# Editing an antibody Fv against a Microviridae nonstructural protein

The binder covers a patch where a short helix and the loop leading into it lie beside a strand, with charged side chains scattered around exposed hydrophobic ones. The target is a nonstructural protein from Microviridae sp., or possibly one domain of it.

Target: MDTWLNQTKGSKMKKLYTVYDRKAQQYAPPFTEISDGTAIRAMQDVMKNADHPFSSYPEDYELISLADFDEQTGEIVVQKPLQVITMITLKGE

Starting Fv: VH: EVQLQQSGTVLARPGTSVKMSCKASGYTFTDYSIHWVKQRPGQGLEWIGSIDPDDGETNYKQKFKGKAKLTAVTSASTAYMEVNSLTNEDSAVYYCTRPLYSGIPGYWGQGTLVTVSA VL: DIQMTQTTSSLSASLGDRVTIGCRASQDLYYDVNWYQQKPDGAVRLLIYYATLLQSGVPSRFSGSGSGTHFSLTISNLEQEDIGTYFCHQTYSKVLTFGSGTKLEIK

Predicted structure:
Amino acid sequence: MDTWLNQTKGSKMKKLYTVYDRKAQQYAPPFTEISDGTAIRAMQDVMKNADHPFSSYPEDYELISLADFDEQTGEIVVQKPLQVITMITLKGE
Amino acid sequence: EVQLQQSGTVLARPGTSVKMSCKASGYTFTDYSIHWVKQRPGQGLEWIGSIDPDDGETNYKQKFKGKAKLTAVTSASTAYMEVNSLTNEDSAVYYCTRPLYSGIPGYWGQGTLVTVSA
Amino acid sequence: DIQMTQTTSSLSASLGDRVTIGCRASQDLYYDVNWYQQKPDGAVRLLIYYATLLQSGVPSRFSGSGSGTHFSLTISNLEQEDIGTYFCHQTYSKVLTFGSGTKLEIK
């Protein structure tokens, strides 16, 4: 079913993300952002702290997209986990 | 090295159909979708749709529903697009492309030129 | 559908120049805009993704900026190989939309 809820108007639709820790082989608790671009910005904001693990060990962490989430209805449309970007790439920016 | 090799130029008559191919190599074919993009002479790029080779699911831009048909053969690592009921408006270069990470087209085929003339 | 507007259809510049190409979206796209180069022979490549991130293998003289509804691609130290057409592109929605393109010529 690829009639994914049409994001026309973008009312309460968000996306679910997580960070994969390659060393621990674990996914962090998920969080929401409105788009891949805002999720990337959120990671960059976290990485402004040079002592944060994403800044100290950027090769270990990957931003992953998991699902679409409608904050109004509670509906979750799961997708295959997809790598959005790695923290090592963001640190080089 | 990720490569998308597209089939050759097509000269077609109005009212016929054309089926073009996009052969993928350098990665696991079923891990990424294949998108198709149209470019009329002297004009910009227009997204047609996509196919997920893993399960065959497709998405189409509304104007291309019923006009273009996307398929994939996983054993051949090849995606196909068929454009039916050809008119002069279908004369274009057609590109296939594969996402970089999360759906952003990052690897592009060389394009297939389709010319429709009486 | 989301419209991507590139008001400049063509421009000419000299080698070594700094060139800026603009793109306007019909709605807030946050950072979900990419830039593509199409060479004269038709070859297409990704330059910038998520508004500001440089694709691997793309020279650092290319940069992207903007968010929301206004986006820019800047080319510093223009080189002969930069001849081509530049498209903005949005991936905010599942129905992908490209700008009409800006053709860059070298004087």

All structures and binding changes here are computed, not measured. Numbering runs sequentially along each chain, without an antibody scheme. Binder residues are labelled VH or VL, and each variant is built on the baseline, the best design so far.

At the start, VL CDR1 and CDR2 meet the target's loop and helix, from Ile34 to Arg41. VH CDR3 lies against target strand residues Gln83 and Val84, while VH Asp52 and Asp54 form salt bridges with target Lys80.

## VH p.Tyr101Gln + VL p.Tyr50His + VL p.Lys94Tyr

Predicted binding after these edits is reduced. In the baseline, VH Tyr101 rests on target Gln83 and Val84, and VL Lys94 grazes target Asp68. VL Tyr50 hydrogen-bonds to target Asp36 and covers it, Ile40 and Val84. The variant cannot be placed reliably, perhaps because two tyrosines give way to smaller polar residues.

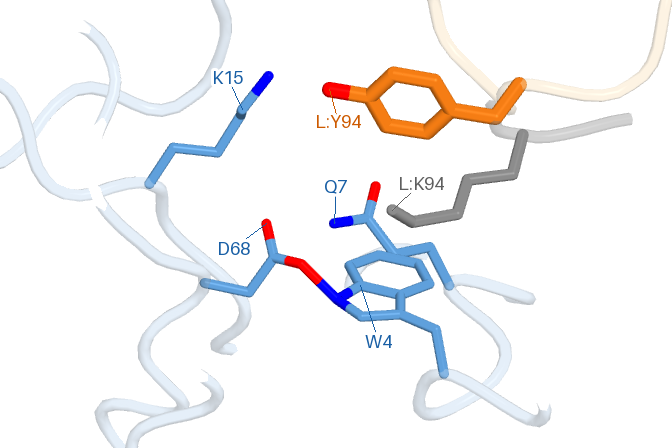
VL p.Lys94Tyr on the baseline pose near target Lys15 and Asp68, with the old side chain gray, the new one orange and target residues blue. These views use one predicted model apiece and draw its polar contacts as dashes; the text goes by what most predictions agree on, which may be fewer bonds.

## VL p.Tyr50Asp + VL p.Leu53Ala

For modelled binding, this pair is detrimental. No dependable pose emerges. Aspartate at VL 50 would replace a ring with a negative charge beside target Asp36, a likely mismatch, while alanine shortens the VL Leu53 side chain that touches target Glu93.

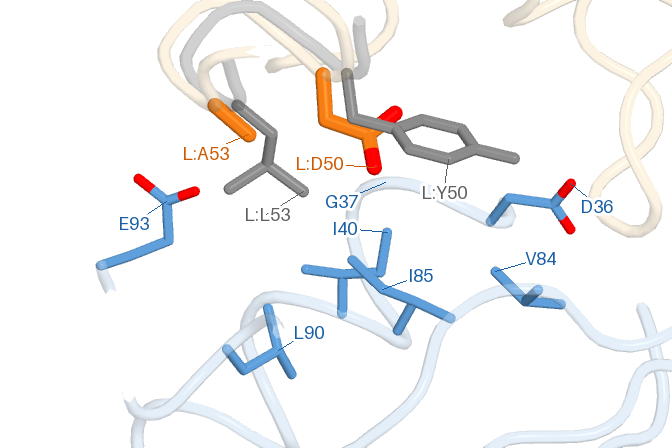
VL p.Tyr50Asp + VL p.Leu53Ala on the baseline pose, with target Asp36, Ile40, Val84 and Glu93.

## VH p.Glu57Arg + VL p.Tyr31His

Predicted binding strength seems lower than the baseline's. VH Glu57 has no lasting contact, whereas VL Tyr31 lies against target Gly37 and Arg41. Glycine leaves the helix surface open to a flat ring, so losing tyrosine is the likelier cause, though the variant's position is too uncertain to confirm it.

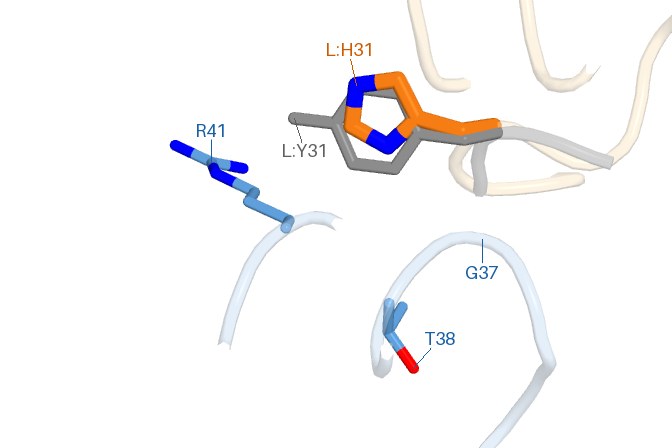
VL p.Tyr31His on the baseline pose, with target Gly37, Thr38 and Arg41.

## VH p.Ser102Ala + VL p.Thr52Asp

This variant's predicted affinity increases greatly. VH Ser102 hydrogen-bonded to target Asp36 and touched Val84; alanine instead contacts target Leu82 and makes a backbone-to-backbone hydrogen bond with Gln83. VL Thr52 only brushed target Glu93, but aspartate forms a salt bridge with target Arg41.

Either gain could outweigh the contacts lost between VL Tyr50 and target Val84, and between VL Leu53 and target Glu93. Both edits enter the baseline.

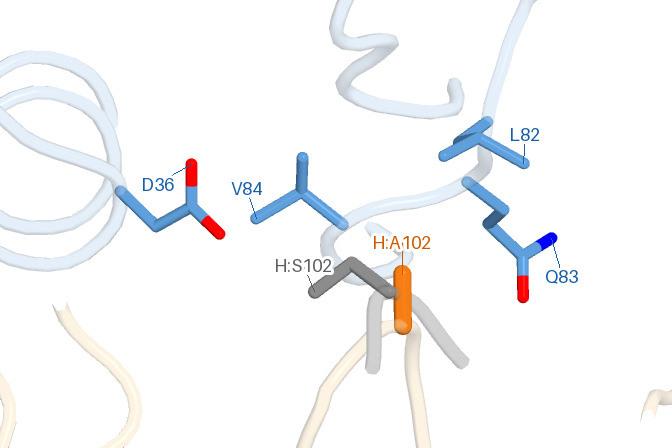
VH p.Ser102Ala with target Asp36, Leu82, Gln83 and Val84.

## VL p.Ser56Arg + VL p.Tyr92His

Computed binding after these edits is reduced. VL 56 stays clear of the target in either form. VL Tyr92 sits against target Ser35, whereas histidine merely skims Ile34 and Ser35, suggesting that the smaller, more polar ring covers this loop less well.

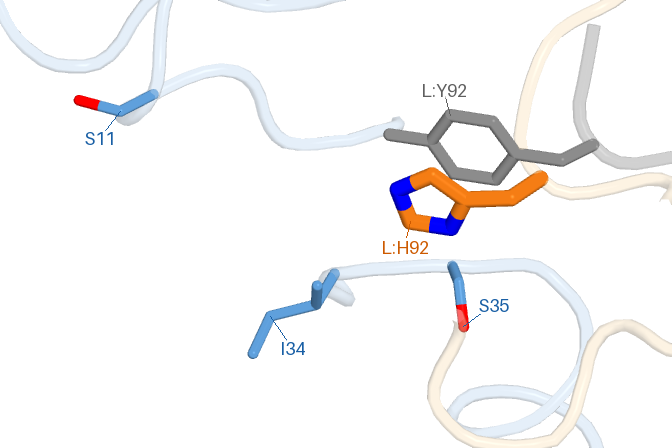
VL p.Tyr92His with target Ile34 and Ser35.

## VH p.Tyr32Ser + VL p.Tyr31Gln + VL p.Asp32His

For predicted binding, this combination is strongly detrimental, and its pose is unresolved. VH Tyr32 has no stable contact, but VL Tyr31 now covers target Gly37, Thr38 and Arg41. VL Asp32 hydrogen-bonds to target Ser35 and the Gly37 backbone. A carboxylate suits the exposed backbone amides at a helix's start, and histidine probably substitutes poorly.

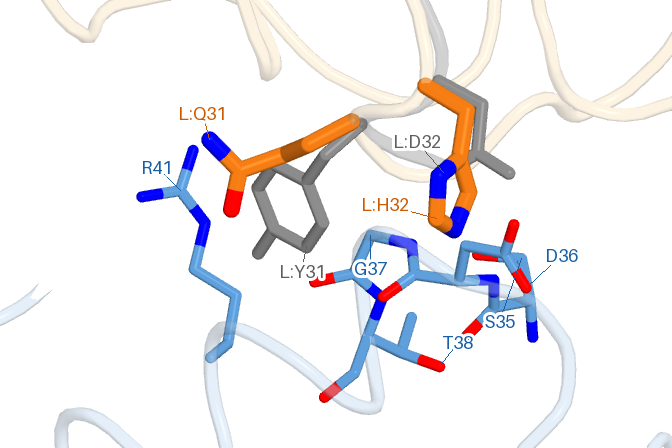
VL p.Tyr31Gln + VL p.Asp32His on the baseline pose, with target Ser35, Gly37, Thr38 and Arg41.

## VH p.Asp55Phe + VL p.Tyr31Trp + VL p.Tyr92Trp

Modelled binding strength seems far below the baseline's. VH Asp55 makes no regular contact, while the two VL tyrosines meet the target's helix and Ser35. With no trustworthy pose, the cause stays open, but tryptophan may be too bulky at one or both sites.

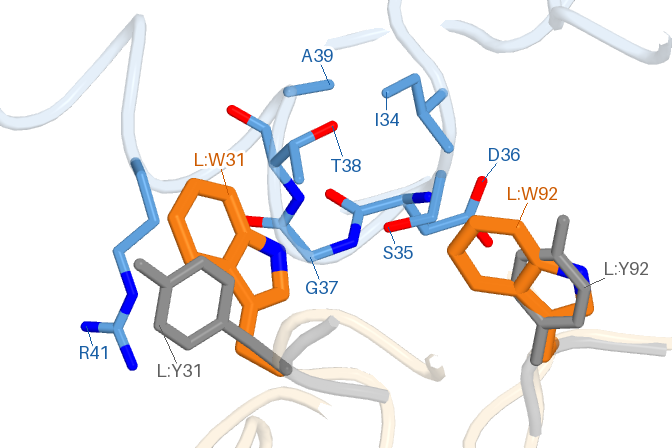
VL p.Tyr31Trp + VL p.Tyr92Trp on the baseline pose, with target Ser35, Gly37, Thr38 and Arg41.

## VH p.Tyr101Leu + VL p.Asp32Arg

This variant's predicted affinity falls sharply, and no clear binding mode appears. Baseline VH Tyr101 spans target Gln83, Val84 and Ile85 and hydrogen-bonds to Thr89, a bond leucine's side chain cannot make. Arginine at VL 32 replaces a hydrogen-bond acceptor with a long, positive donor, which probably suits the helix start badly.

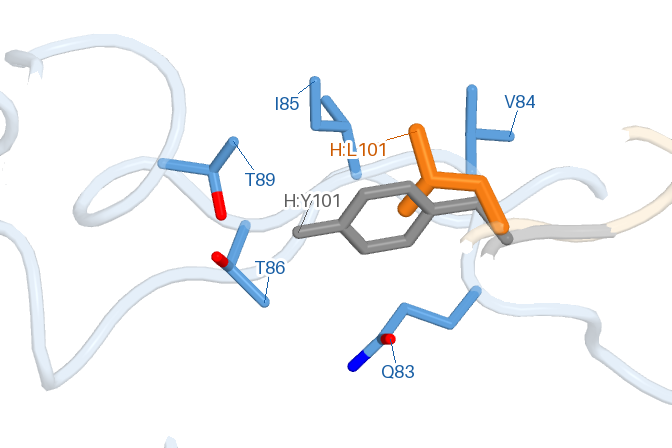
VH p.Tyr101Leu on the baseline pose, with target Gln83, Val84, Ile85 and Thr89.

## VL p.Asp28Tyr + VL p.Tyr31Asp

Predicted binding after these edits is greatly reduced, with no settled pose. VL Asp28 has no persistent contact. Aspartate at VL 31 might seem a good partner for target Arg41, but it gives up the ring covering Gly37 and Thr38, which may matter more.

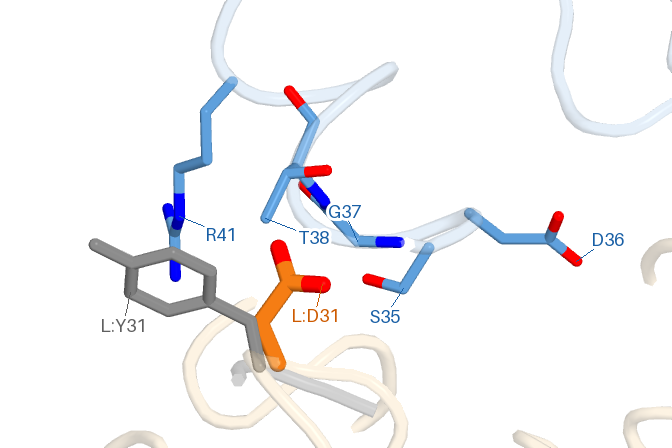
VL p.Tyr31Asp on the baseline pose, with target Gly37, Thr38 and Arg41.

## VH p.Tyr101His + VH p.Ala102Asn

For computed binding, this pair is strongly detrimental. Both baseline residues lie along the target strand, and the variant cannot be positioned convincingly. Histidine may fall short of target Thr89, while asparagine may crowd the backbone pairing with Gln83.

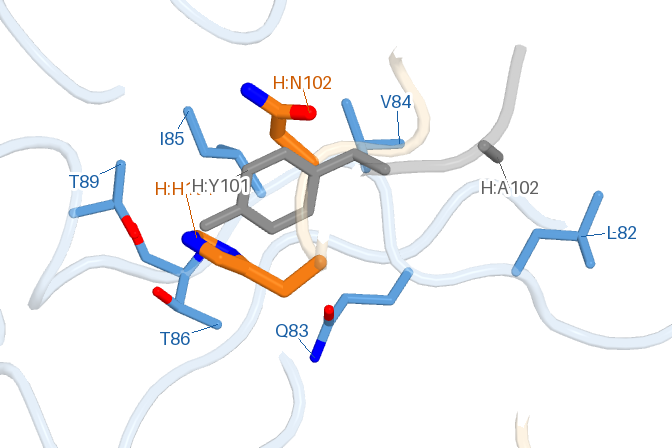
VH p.Tyr101His + VH p.Ala102Asn on the baseline pose, with target Leu82, Gln83, Ile85 and Thr89.

## VH p.Gly103Arg + VL p.Tyr92Phe + VL p.Leu96Gln

Predicted binding strength seems much higher than the baseline's. Where VH Gly103 had no firm contact, arginine forms a salt bridge with target Asp36, although it also approaches the like-charged target Lys15. VL Phe92 keeps the contact with target Ser35, so the hydroxyl appears dispensable. VL 96 stays off the target, and VL Asp32 now sits near the like-charged target Asp36.

The salt bridge is a tempting explanation, but this variant does not isolate it. All three edits carry forward.

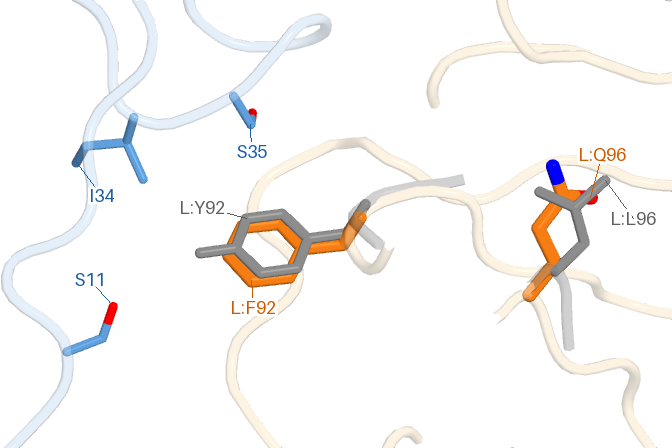
VL p.Tyr92Phe + VL p.Leu96Gln with target Ile34 and Ser35.

## VH p.Ala102Gln + VL p.Asp32Ser + VL p.Tyr50Arg

This variant's modelled affinity drops steeply, and its placement is unreliable. The edits disturb VH Ala102 at the target strand, VL Asp32's hydrogen bonds to target Ser35 and the Asp36 and Gly37 backbone, and VL Tyr50's cover of the helix. Any attraction between VL Arg50 and target Asp36 apparently fails to compensate.

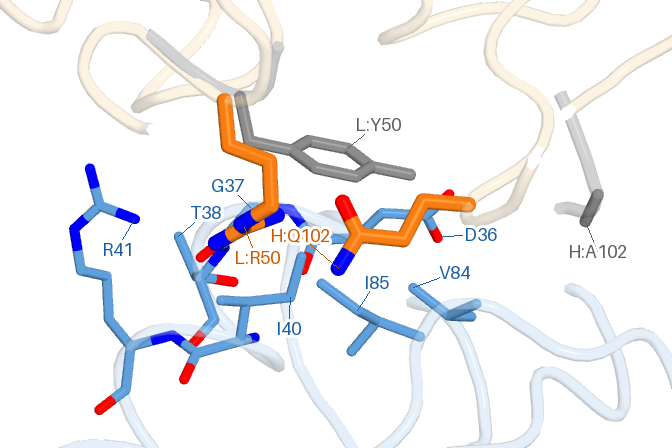
VH p.Ala102Gln + VL p.Tyr50Arg on the baseline pose, with target Asp36, Gly37, Ile40 and Val84.

## VH p.Tyr101Arg + VH p.Arg103Ala + VL p.Tyr49Phe

Predicted binding after these edits is about unchanged, so the baseline stays. VH Arg101 keeps only target Val84 among tyrosine's partners. VH Ala103 loses both the bridge to target Asp36 and the unfavorable approach to Lys15. Framework residue VL 49 touches target Ile85 either way, and the VH Thr30 backbone gains a hydrogen bond to target Lys80.

Losses and gains may cancel, but neither VH Tyr101 nor the VH Arg103 bridge looks indispensable.

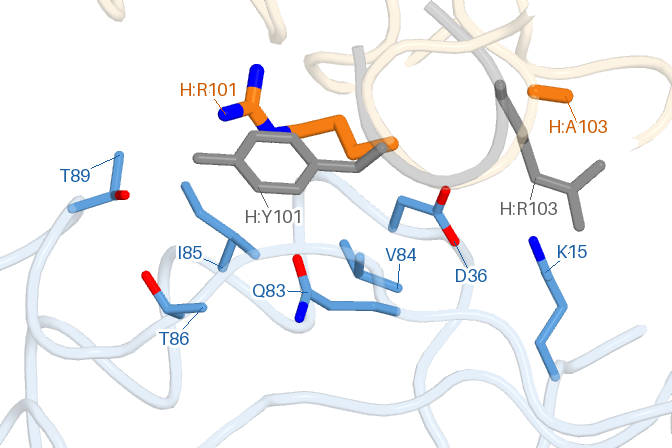
VH p.Tyr101Arg + VH p.Arg103Ala with target Lys15, Asp36, Val84 and Thr89.

## VH p.Arg103Asp + VL p.Tyr50Trp

For predicted binding, this pair is beneficial. VH Asp103 has no sustained contact, giving up arginine's attraction and repulsion alike. VL Trp50 loses tyrosine's hydrogen bonds to target Asp36 and Arg41, but keeps its packing on Asp36, Gly37 and Ile40 and extends to Val84 and Ile85. The larger ring spans helix and strand, plausibly burying more hydrophobic surface.

VH Ala102 adds packing and a backbone hydrogen bond with target Val84. VH Tyr101 leaves target Gln83 and Val84 and trades its Thr89 hydrogen bond for packing. Both edits join the baseline.

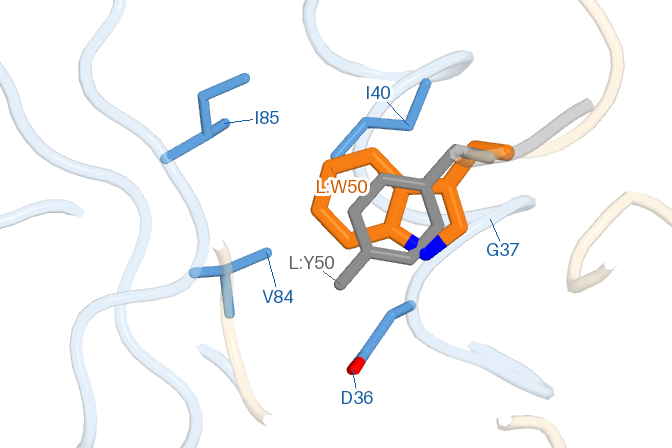
VL p.Tyr50Trp with target Asp36, Gly37, Ile40, Val84 and Ile85.

## VH p.Tyr101Val + VL p.Tyr30Arg

Computed binding strength seems far lower than the baseline's. VH Tyr101 rested on target Ile85 and Thr89, whereas valine only grazes Val84 and Ile85. VL Arg30 keeps tyrosine's contact with target Ile34 but loses Thr38. The backbone bond between VH Ala102 and target Gln83 also disappears, suggesting that both sides of the interface loosen.

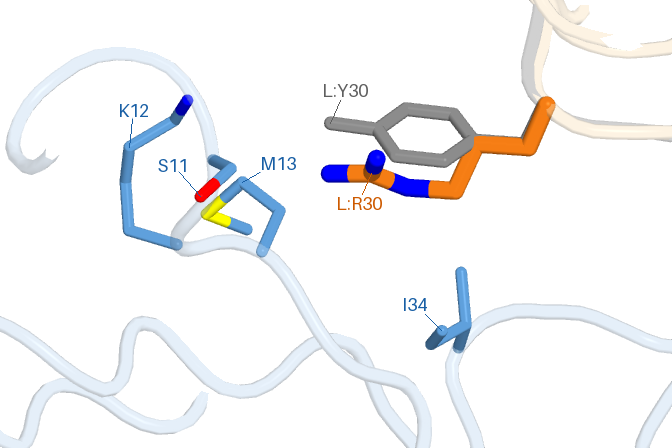
VL p.Tyr30Arg with the baseline laid onto the variant's pose, near target Lys12, Met13 and Ile34.

## The best design

The best design carries VH p.Ser102Ala + VH p.Gly103Asp + VL p.Tyr50Trp + VL p.Thr52Asp + VL p.Tyr92Phe + VL p.Leu96Gln. It is predicted to bind far better than the start, through a confidently modelled interface.

Final Fv: VH: EVQLQQSGTVLARPGTSVKMSCKASGYTFTDYSIHWVKQRPGQGLEWIGSIDPDDGETNYKQKFKGKAKLTAVTSASTAYMEVNSLTNEDSAVYYCTRPLYADIPGYWGQGTLVTVSA VL: DIQMTQTTSSLSASLGDRVTIGCRASQDLYYDVNWYQQKPDGAVRLLIYWADLLQSGVPSRFSGSGSGTHFSLTISNLEQEDIGTYFCHQTFSKVQTFGSGTKLEIK

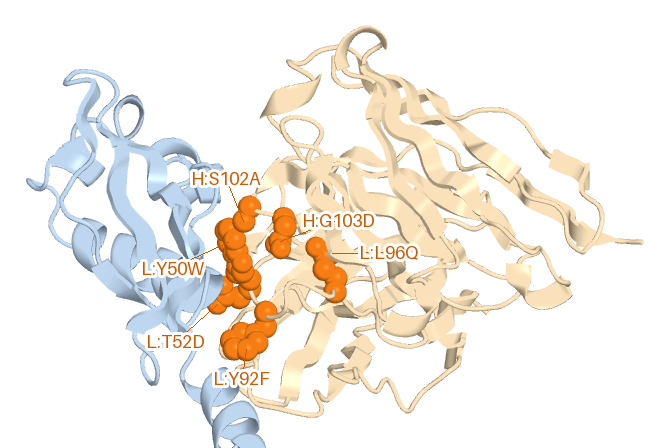
The final complex, with the target pale blue, the binder pale orange and side chains that differ from the start as orange spheres.

## What this target wants

Because edits always come in groups, preferences at single positions are inferences. On the target's loop and helix, the predictions favor tyrosines at VL 30 and 31, phenylalanine at VL 92, and aspartate at VL 32 to accept hydrogen bonds at the helix start. Between helix and strand, they favor a large aromatic at VL 50, with tryptophan in the best design.

Along the strand, they favor a small alanine at VH 102, pairing backbone to backbone with target Gln83 and Val84. Beside it, VH 101 suits a long side chain: tyrosine is retained, and arginine is tolerated in one combination. Salt bridges complete the interface, linking VL Asp52, VL Lys94 and VH Asp54 to target Arg41, Asp68 and Lys80, respectively. VH 103 need not bridge to target Asp36.

The predictions disfavor replacing VL Tyr31 or Asp32, putting polar or charged residues at VL 50, shortening VH 101, enlarging VH 102, and using histidine or tryptophan at VL 92.